# A nanobody against the β-sheet face of a GIY-YIG nuclease

An exposed β-sheet poses a mixed chemical problem. Its nonpolar side chains gain from being covered, while the charges and backbone groups around them need new partners if they are to give up water. The site studied here, on a GIY-YIG nuclease family protein from a Bacteroidia bacterium, combined aromatic, aliphatic and charged strand residues with parts of a helix and nearby loops. All structures and binding outcomes were computational predictions, not measured in the lab.

Target sequence: MGWLYILYSKKADRFYIGSTAYPVEQRLRKHLTNHRGYTSRFKDWVIAYKELYGTYNEARKREMELKRSKDR

Starting nanobody: QVQLVESGGGSVQAGGSLRLSCAASGRTRSIAGMAWFRQAPGKERENVAVIFRIIGKTYYAESVKGRFTISRDNAKNTVYLQMNSLKPEDTAVYYCAAGHILYKDPTAPERYDYWGQGTQVTVSS

Predicted complex (target, then binder):
């Protein structure tokens, strides 16, 4: 199974789109503590959306589709 | 930080159609979705339709399913509600709403951070 998720930061005024094979809450903790990546700049990221997929690869495919959209 | 302006309301006979518009301005990049709600006299505000901005998914109240269509024009930052086969029970003030965090219950008014002033829709028999 896999999750598509979207994080929101009020401070950044931005969304972050991701996918994970793990619980999204666990993945969020990594975003908040990681020294690398866009999300490490702010500590107020929260889960704005999550959606379960049958496999991680399906969730990842959906993530890539959304990241290629200009509406993101 | 976001302003919502509704338009397109008015009076129509039963069986008719109306198209509502909601133009969003301001800091809209972090809006997860937009919705239409309505409130008839003496009733609680209820969700009519939801559209998620990024994922494009839509939800409809059962009472309007098949008759109303929510859509979004990304270039104009505008959401529409096409209302067909209107009935007198659709008479209400219609509100546009936008929110940052809609998961768990995108039909709940408390999930929405910004609200328009409302536009009256009146359907006569």
């Amino acid at each position: 199974m896999g999750w598509l998720y979207i994080l929101y930061s009020k401070k950044a005024d931005r969304f972050y789109i991701g996918s994970t094979a793990y619980p999204v809450e666990q993945r969020l903790r990594k975003h908040l503590t990681n020294h690398r990546g866009y999300t490490s700049r702010f500590k107020d990221w929260v889960i704005a959306y999550k959606e379960l997929y049958g496999t991680y690869n399906e969730a990842r495919k959906r993530e890539m589709e959304l990241k290629r959209s200009k509406d993101r | 930080q976001v302003q919502l302006v509704e338009s397109g309301g008015g009076s129509v006979q039963a069986g008719g159609s109306l198209r509502l518009s909601c133009a969003a301005s301001g800091r809209t990049r972090s809006i997860a979705g937009m919705a239409w709600f309505r409130q008839a006299p003496g009733k609680e505000r209820e969700n009519v339709a939801v559209i998620f901005r990024i994922i494009g998914k839509t939800y409809y109240a059962e009472s309007v399913k098949g008759r109303f269509t929510i859509s979004r024009d990304n270039a104009k930052n505008t959401v529409y509600l096409q209302m067909n086969s209107l009935k007198p029970e659709d008479t209400a003030v219609y509100y546009c709403a936008a929110g940052h965090i809609l998961y768990k219950d995108p039909t709940a008014p408390e999930r929405y951070d910004y609200w328009g002033q409302g536009t009256q829709v009146t359907v006569s028999s």

Residues are numbered sequentially along each chain, not by an antibody scheme.

In the starting model, the nanobody's first binding loop, CDR1, lay by target Tyr8, Asp13, Arg14 and Phe15. CDR2 covered a region including target Ile6, Phe15, Tyr49 and Leu66, and CDR3 met target Tyr8 and the stretch from Val46 to Lys50. Each candidate was made from the best design so far, called the parent, and compared with it.

## 1. I54S

The swap I54S in CDR2 was disfavored by the calculation. Binder Ile54 had rested against target Ile6, Phe15 and Leu66, whereas the serine candidate could not be placed reliably. A small hydroxyl side chain was probably a poor cover for this nonpolar patch. The starting design remained the parent.

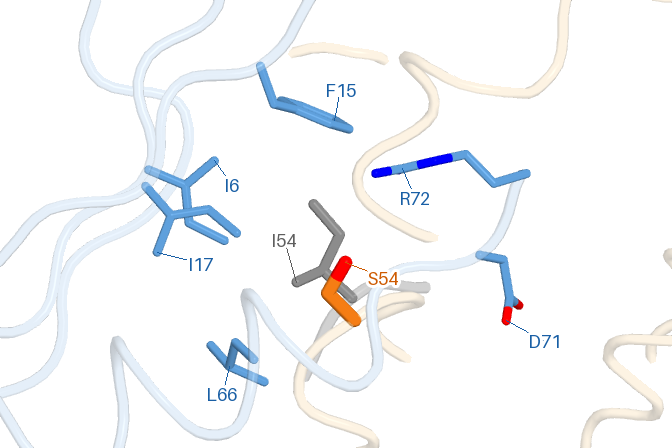
I54S near target Ile6, Phe15 and Leu66, with the old side chain in gray, the new one in orange and target residues in blue. Here and below, any dashes link polar atoms that lie close in one sampled model; the text follows the consensus of the predictions, so the two can differ.

## 2. I55K

With I55K, predicted affinity was lower. Binder Ile55 had leaned on target Tyr49, with a backbone hydrogen bond to target Arg62. No dependable arrangement emerged for the candidate, so the cause is uncertain, but lysine may have spoiled the ring contact while bringing a positive charge near the arginine.

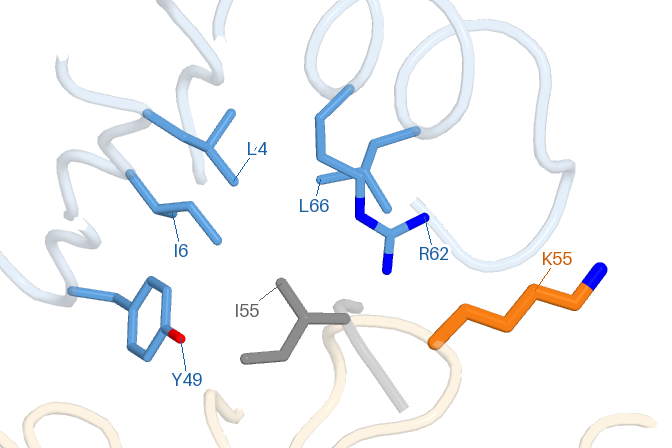
I55K, superimposed on the parent's pose, with target Tyr49, Arg62 and Leu66.

## 3. A32F

A32F in CDR1 was predicted to be beneficial. Binder Ala32 had reached only target Phe15, while phenylalanine also met target Ile6 and Tyr49. The ring plausibly filled space among these hydrophobic side chains, outweighing a lost contact between binder Arg29 and target Asp13. This candidate became the parent.

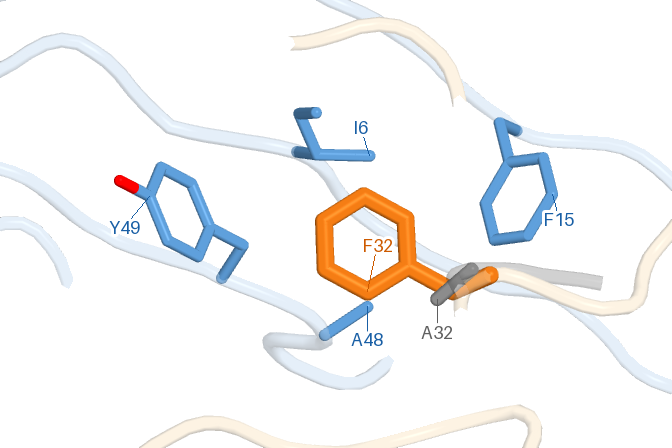
A32F with target Ile6, Phe15, Ala48 and Tyr49.

## 4. S30H

The predicted effect of S30H was negative. Binder Ser30, in CDR1, had hydrogen-bonded to target Asp13 while fitting against that residue, Tyr8 and Phe15. Histidine bonded to the Asp13 backbone and exchanged Tyr8 for Arg14. Binder Arg29 lost its salt bridge to target Asp13 and its contact with Arg14, and binder Ile54 left target Leu66. The larger side chain may have disturbed a close fit.

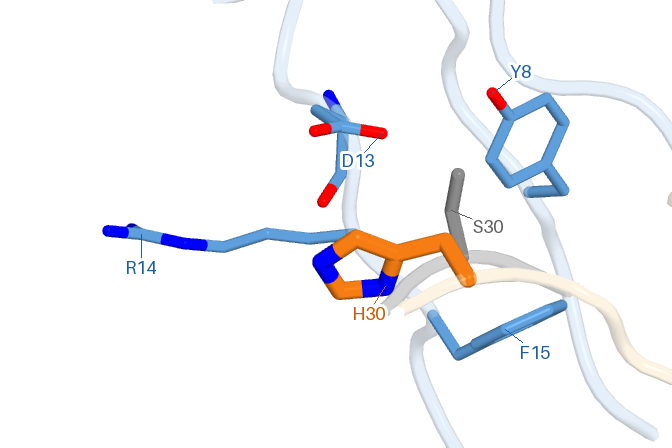
S30H with target Tyr8, Asp13, Arg14 and Phe15.

## 5. S30H, R53Y and I101F

Together, S30H, R53Y and I101F were predicted to be damaging. In the parent, binder Ser30 bonded to target Asp13, binder Arg53 only grazed target Phe15, Asp71 and Arg72, and binder Ile101 covered target Tyr8, Val46 and Ala48. With a new ring in every loop, the candidate yielded no trustworthy complex. S30H had been disfavored alone, but the contributions of the other swaps could not be separated.

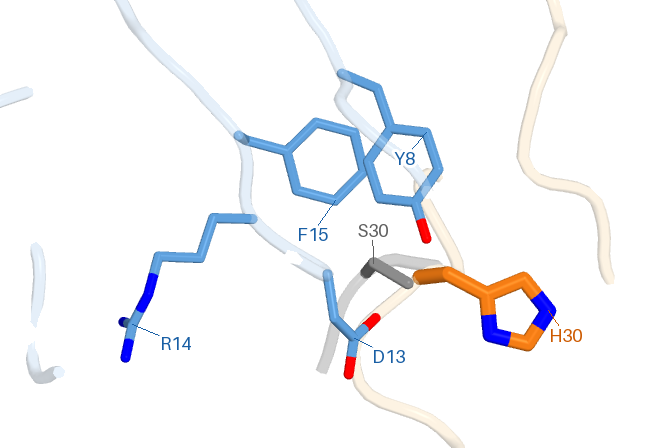
The S30H swap of this candidate beside target Tyr8, Asp13, Arg14 and Phe15.

## 6. K57V

K57V in CDR2 was predicted to be deleterious. The parent's Lys57 formed a salt bridge with target Glu51, and the short, uncharged valine found no lasting partner. Binder Ser30 and Ile54 also parted from target Phe15 and Leu66, respectively, and binder Tyr103 lost its backbone bond to target Ala48. Removal of the charge pair was the likeliest cause.

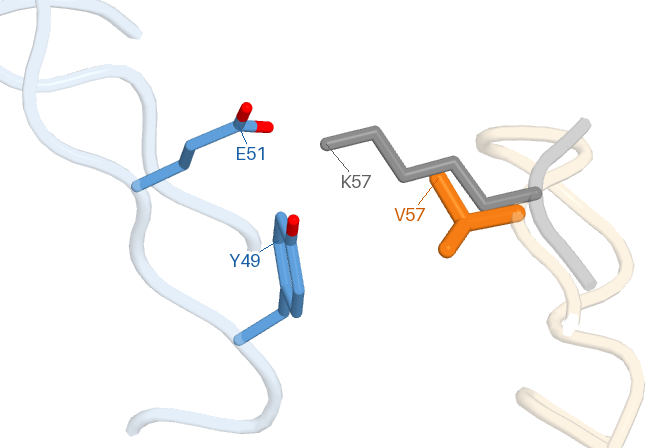
K57V with target Tyr49 and Glu51.

## 7. K57E

K57E was disfavored by the calculation. In place of the salt bridge, a binder carboxylate now lay near that of target Glu51, where repulsion would be expected. Taken with the valine result, this suggested that the positive charge was useful, and Lys57 was retained.

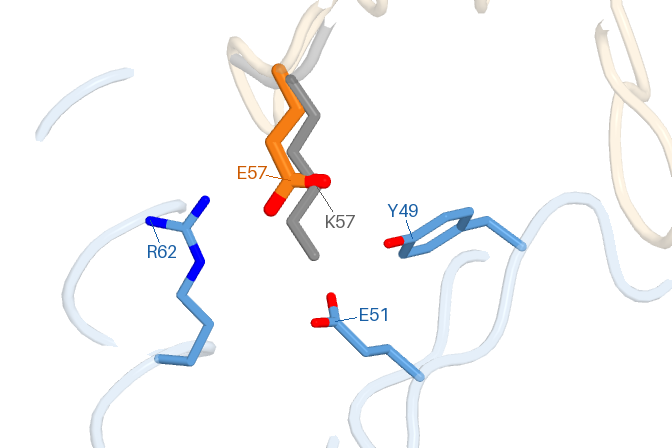
K57E with target Tyr49, Glu51 and Arg62.

## 8. I101L

I101L in CDR3 was predicted to be neutral. Leucine covered target Tyr8, Val46 and Ala48 as its isomer had, so the branching pattern seemed unimportant. Binder Ser30, Ile54 and Tyr103 lost the same contacts as with K57V, here without a net penalty, which further implicated the salt bridge in that earlier result. The parent was kept.

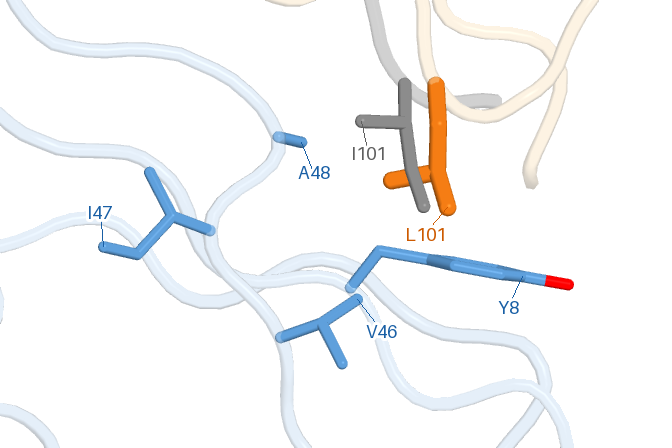
I101L with target Tyr8, Val46, Ile47 and Ala48.

## 9. S30N

With S30N, predicted affinity was lower. Asparagine still hydrogen-bonded to target Asp13 but gave up serine's contacts with target Tyr8 and Phe15. Binder Arg29 separated from target Arg14, and a new hydrogen bond from binder Tyr103 to target Glu25 did not compensate. As with histidine, hydrogen bonding apparently could not replace the compact fit of serine.

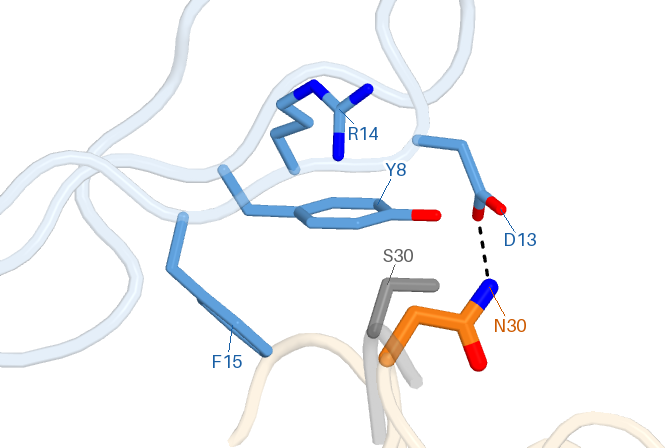
S30N with target Tyr8, Asp13, Arg14 and Phe15.

## 10. R27K, R53K and L102E

The combination of R27K, R53K and L102E had a negative predicted effect. Binder Lys27 did not sustain the arginine's salt bridge to target Asp13, and binder Lys53 merely brushed target Phe15. Binder Glu102 skimmed target Ala48 and Tyr49 without the backbone bond that leucine had made to Ala48. Binder Arg29 and Ser30 also withdrew from target Arg14 and Asp13, respectively. Either the CDR1 or the CDR3 losses could have been responsible.

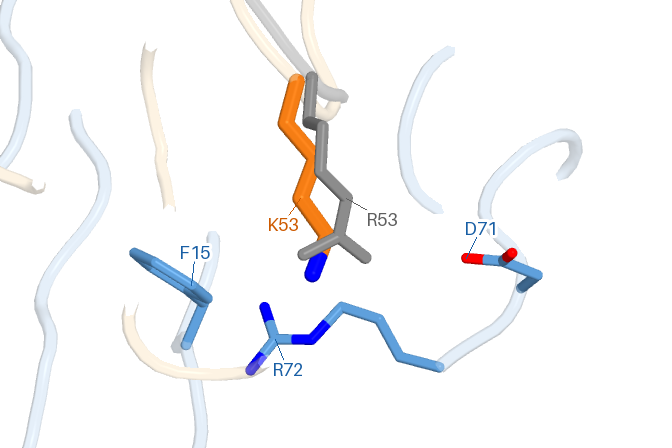
R53K with target Phe15, Asp71 and Arg72.

## 11. I101V, L102F and Y103D

The CDR3 swaps I101V, L102F and Y103D were jointly predicted to be advantageous, and all were carried forward. Binder Val101 kept contact with target Ala48 but not Tyr8 or Val46, and binder Asp103 gave up tyrosine's contacts with target Ile47, Tyr49 and Lys50. Binder positions 102 and 103 both preserved main-chain hydrogen bonds with target Ala48, which need no particular side chain. Binder Arg29 regained contact with target Asp13. These contacts did not explain the gain, and no single swap could be credited.

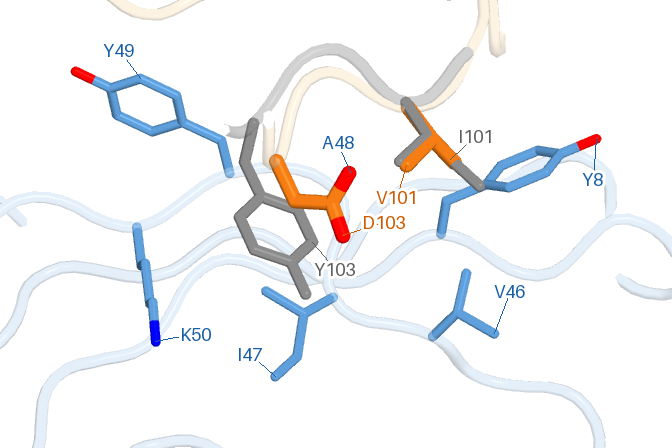
I101V and Y103D with target Tyr8 and Val46 through Lys50.

## 12. F52L

With F52L in CDR2, predicted affinity was higher. Binder Phe52 had touched target Tyr49 in the starting design but had no persistent contact in the current parent. Leucine settled against Tyr49, although binder Arg29 again slipped from target Asp13. The smaller, more flexible side chain perhaps fitted the ring more easily. This candidate became the parent.

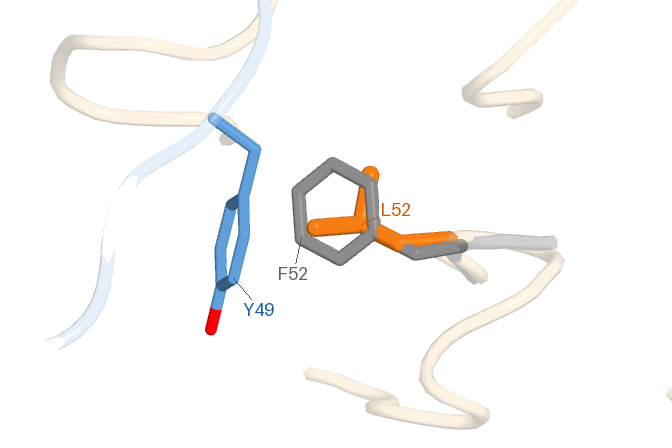
F52L beside target Tyr49.

## 13. R27L, S30A and F32T

R27L, S30A and F32T together were predicted to be severely damaging. The swaps removed the binder's charge and hydroxyl that had engaged target Asp13, along with the ring spanning target Ile6, Phe15 and Tyr49. The candidate had no well-defined placement. Stripping polar and nonpolar interactions from CDR1 at once probably accounted for the size of the effect.

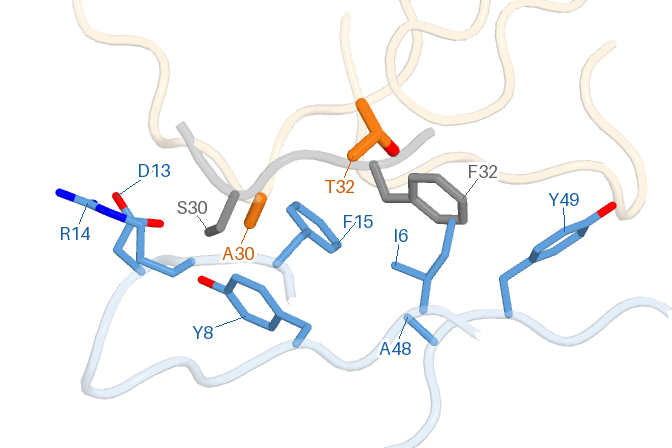
S30A and F32T with target Ile6, Tyr8, Asp13, Phe15 and Tyr49.

## 14. H100S

H100S in CDR3 was predicted to be tolerated, with essentially no change. Serine touched target Tyr8 as histidine had. Binder Ile54 and Asp103 gained contacts with target Arg72 and Ile47, respectively, while binder Arg29 left target Arg14 and binder Ser30 lost its hold on target Asp13, including the hydrogen bond. These shifts may have cancelled out. His100 stayed in the parent.

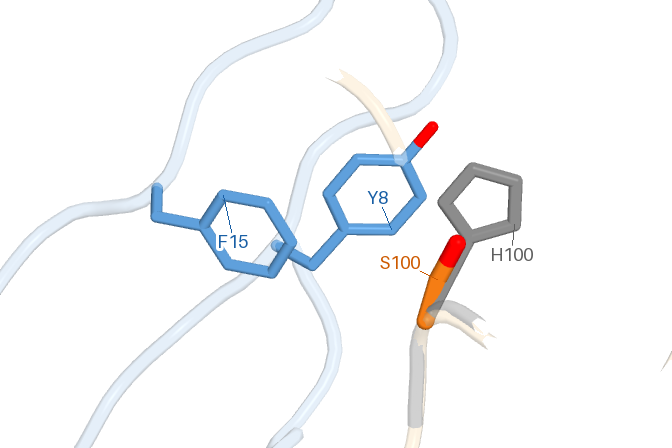
H100S with target Tyr8 and Phe15.

## 15. H100L

H100L was disfavored by the calculation. Leucine kept the contact with target Tyr8 and added Phe15, while binder Ile54 reached target Ile17. Binder Arg29 moved from target Arg14 to Asp13, against which binder Arg27 no longer rested. The contacts offered no clear explanation, but more hydrophobic contact evidently did not ensure a better prediction.

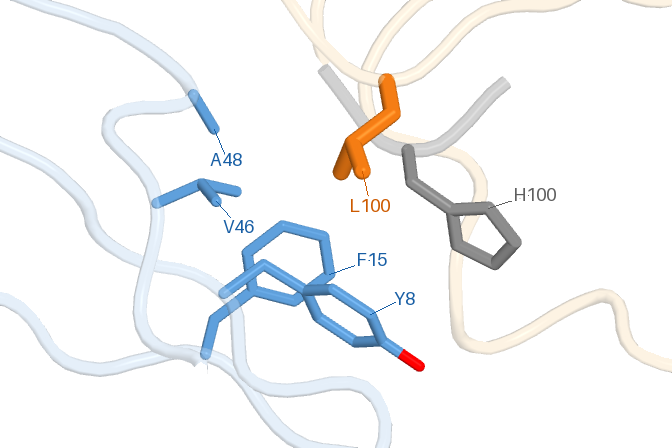
H100L with target Tyr8, Phe15, Val46 and Ala48.

## 16. R29T, K57Y and H100I

With R29T, K57Y and H100I, predicted affinity was much lower. Binder Thr29 removed a positive charge near target Arg14 and hydrogen-bonded to target Asp13, but binder Arg27 and Ser30 lost contacts with that aspartate. Binder Tyr57 kept neither lysine's salt bridge to target Glu51 nor its hydrogen bond to target Tyr49. Binder Ile100 still met target Tyr8. Earlier swaps at positions 57 and 100 suggested that several penalties might have accumulated.

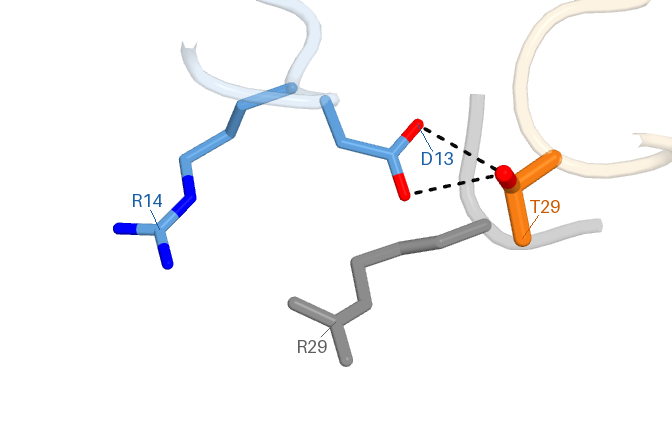
R29T with target Asp13 and Arg14.

## 17. F32H

F32H was predicted to be deleterious. Histidine remained against target Phe15 and Tyr49 but did not reach Ile6, and binder Lys57 lost its hydrogen bond to target Tyr49. Alanine had also missed Ile6, suggesting that this position benefited from both the size and the nonpolar character of a phenyl ring.

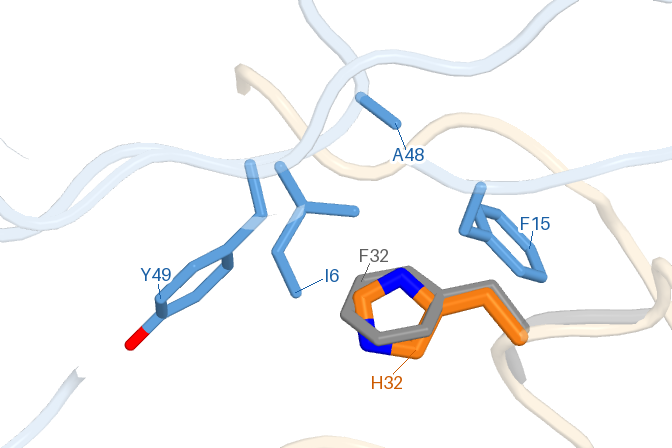
F32H with target Ile6, Phe15, Ala48 and Tyr49.

## 18. R29W, S30H and K57H

R29W, S30H and K57H in combination were strongly disfavored by the calculation. In the parent, binder Arg29 lay against target Arg14, binder Ser30 bonded to target Asp13, and binder Lys57 engaged target Tyr49 and Glu51. The new contacts could not be modelled with confidence. Crowding in CDR1 and loss of the salt bridge were plausible causes, though tryptophan's own effect remained unknown.

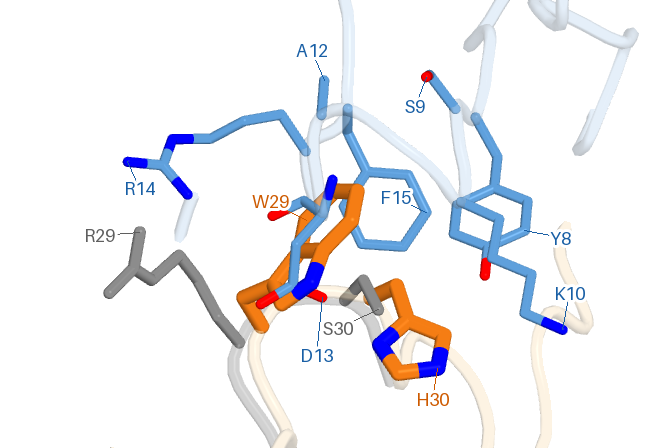
R29W and S30H, superimposed on the parent's pose, with target Tyr8, Lys10, Asp13, Arg14 and Phe15.

## 19. V101R

The predicted effect of V101R was negative. Arginine kept valine's contact with target Ala48, reached Val46 and hydrogen-bonded to the Ile47 backbone. Partly removing water from a charged group on this nonpolar surface may have cost more than the added contacts returned. Val101 was retained.

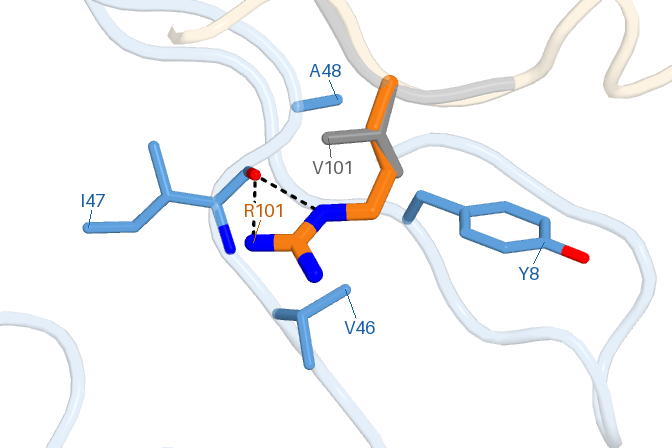
V101R with target Tyr8, Val46, Ile47 and Ala48.

## The resulting design

Candidate 12 was the best overall, carrying A32F, F52L, I101V, L102F and Y103D. The calculation strongly favored it over the starting nanobody, although confidence in its modelled interface was moderate.

Final sequence: QVQLVESGGGSVQAGGSLRLSCAASGRTRSIFGMAWFRQAPGKERENVAVILRIIGKTYYAESVKGRFTISRDNAKNTVYLQMNSLKPEDTAVYYCAAGHVFDKDPTAPERYDYWGQGTQVTVSS

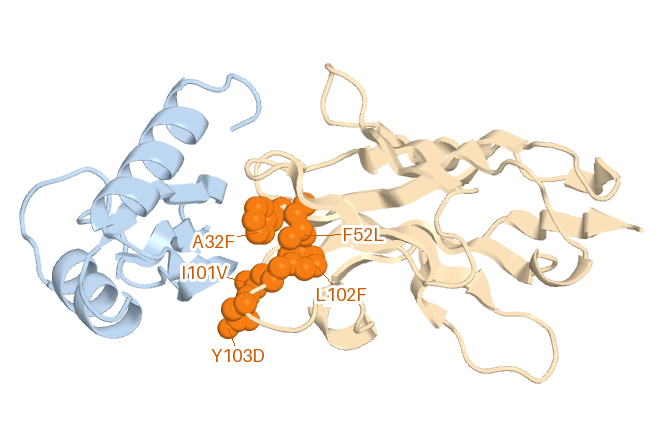
The final complex, with the target in pale blue, the binder in pale orange and side chains that differ from the start as orange spheres.

## What this target wants from a binder

The predictions favored a fitted nonpolar cover over target Ile6, Phe15 and Tyr49. On the binder, this meant phenylalanine at position 32, leucine at 52 and isoleucines at 54 and 55. Polar replacements at 32, 54 and 55 were all disfavored.

Around that core, they favored binder Lys57 opposite target Glu51 and the compact Ser30 beside target Asp13. Binder Arg27 and framework Arg72 formed salt bridges with target Asp13 and Asp71, respectively, though neither was tested alone. In CDR3, the preferred design combined an aliphatic residue at 101 with backbone bonds from 102 and 103 to target Ala48, while histidine and serine served about equally at 100.

The calculations argued against larger residues at binder position 30, loss of positive charge at 57, leucine at 100 and arginine at 101. Extra contacts alone were a poor guide to predicted affinity, which seemed to depend on each side chain suiting the space and polarity of the surface it faced.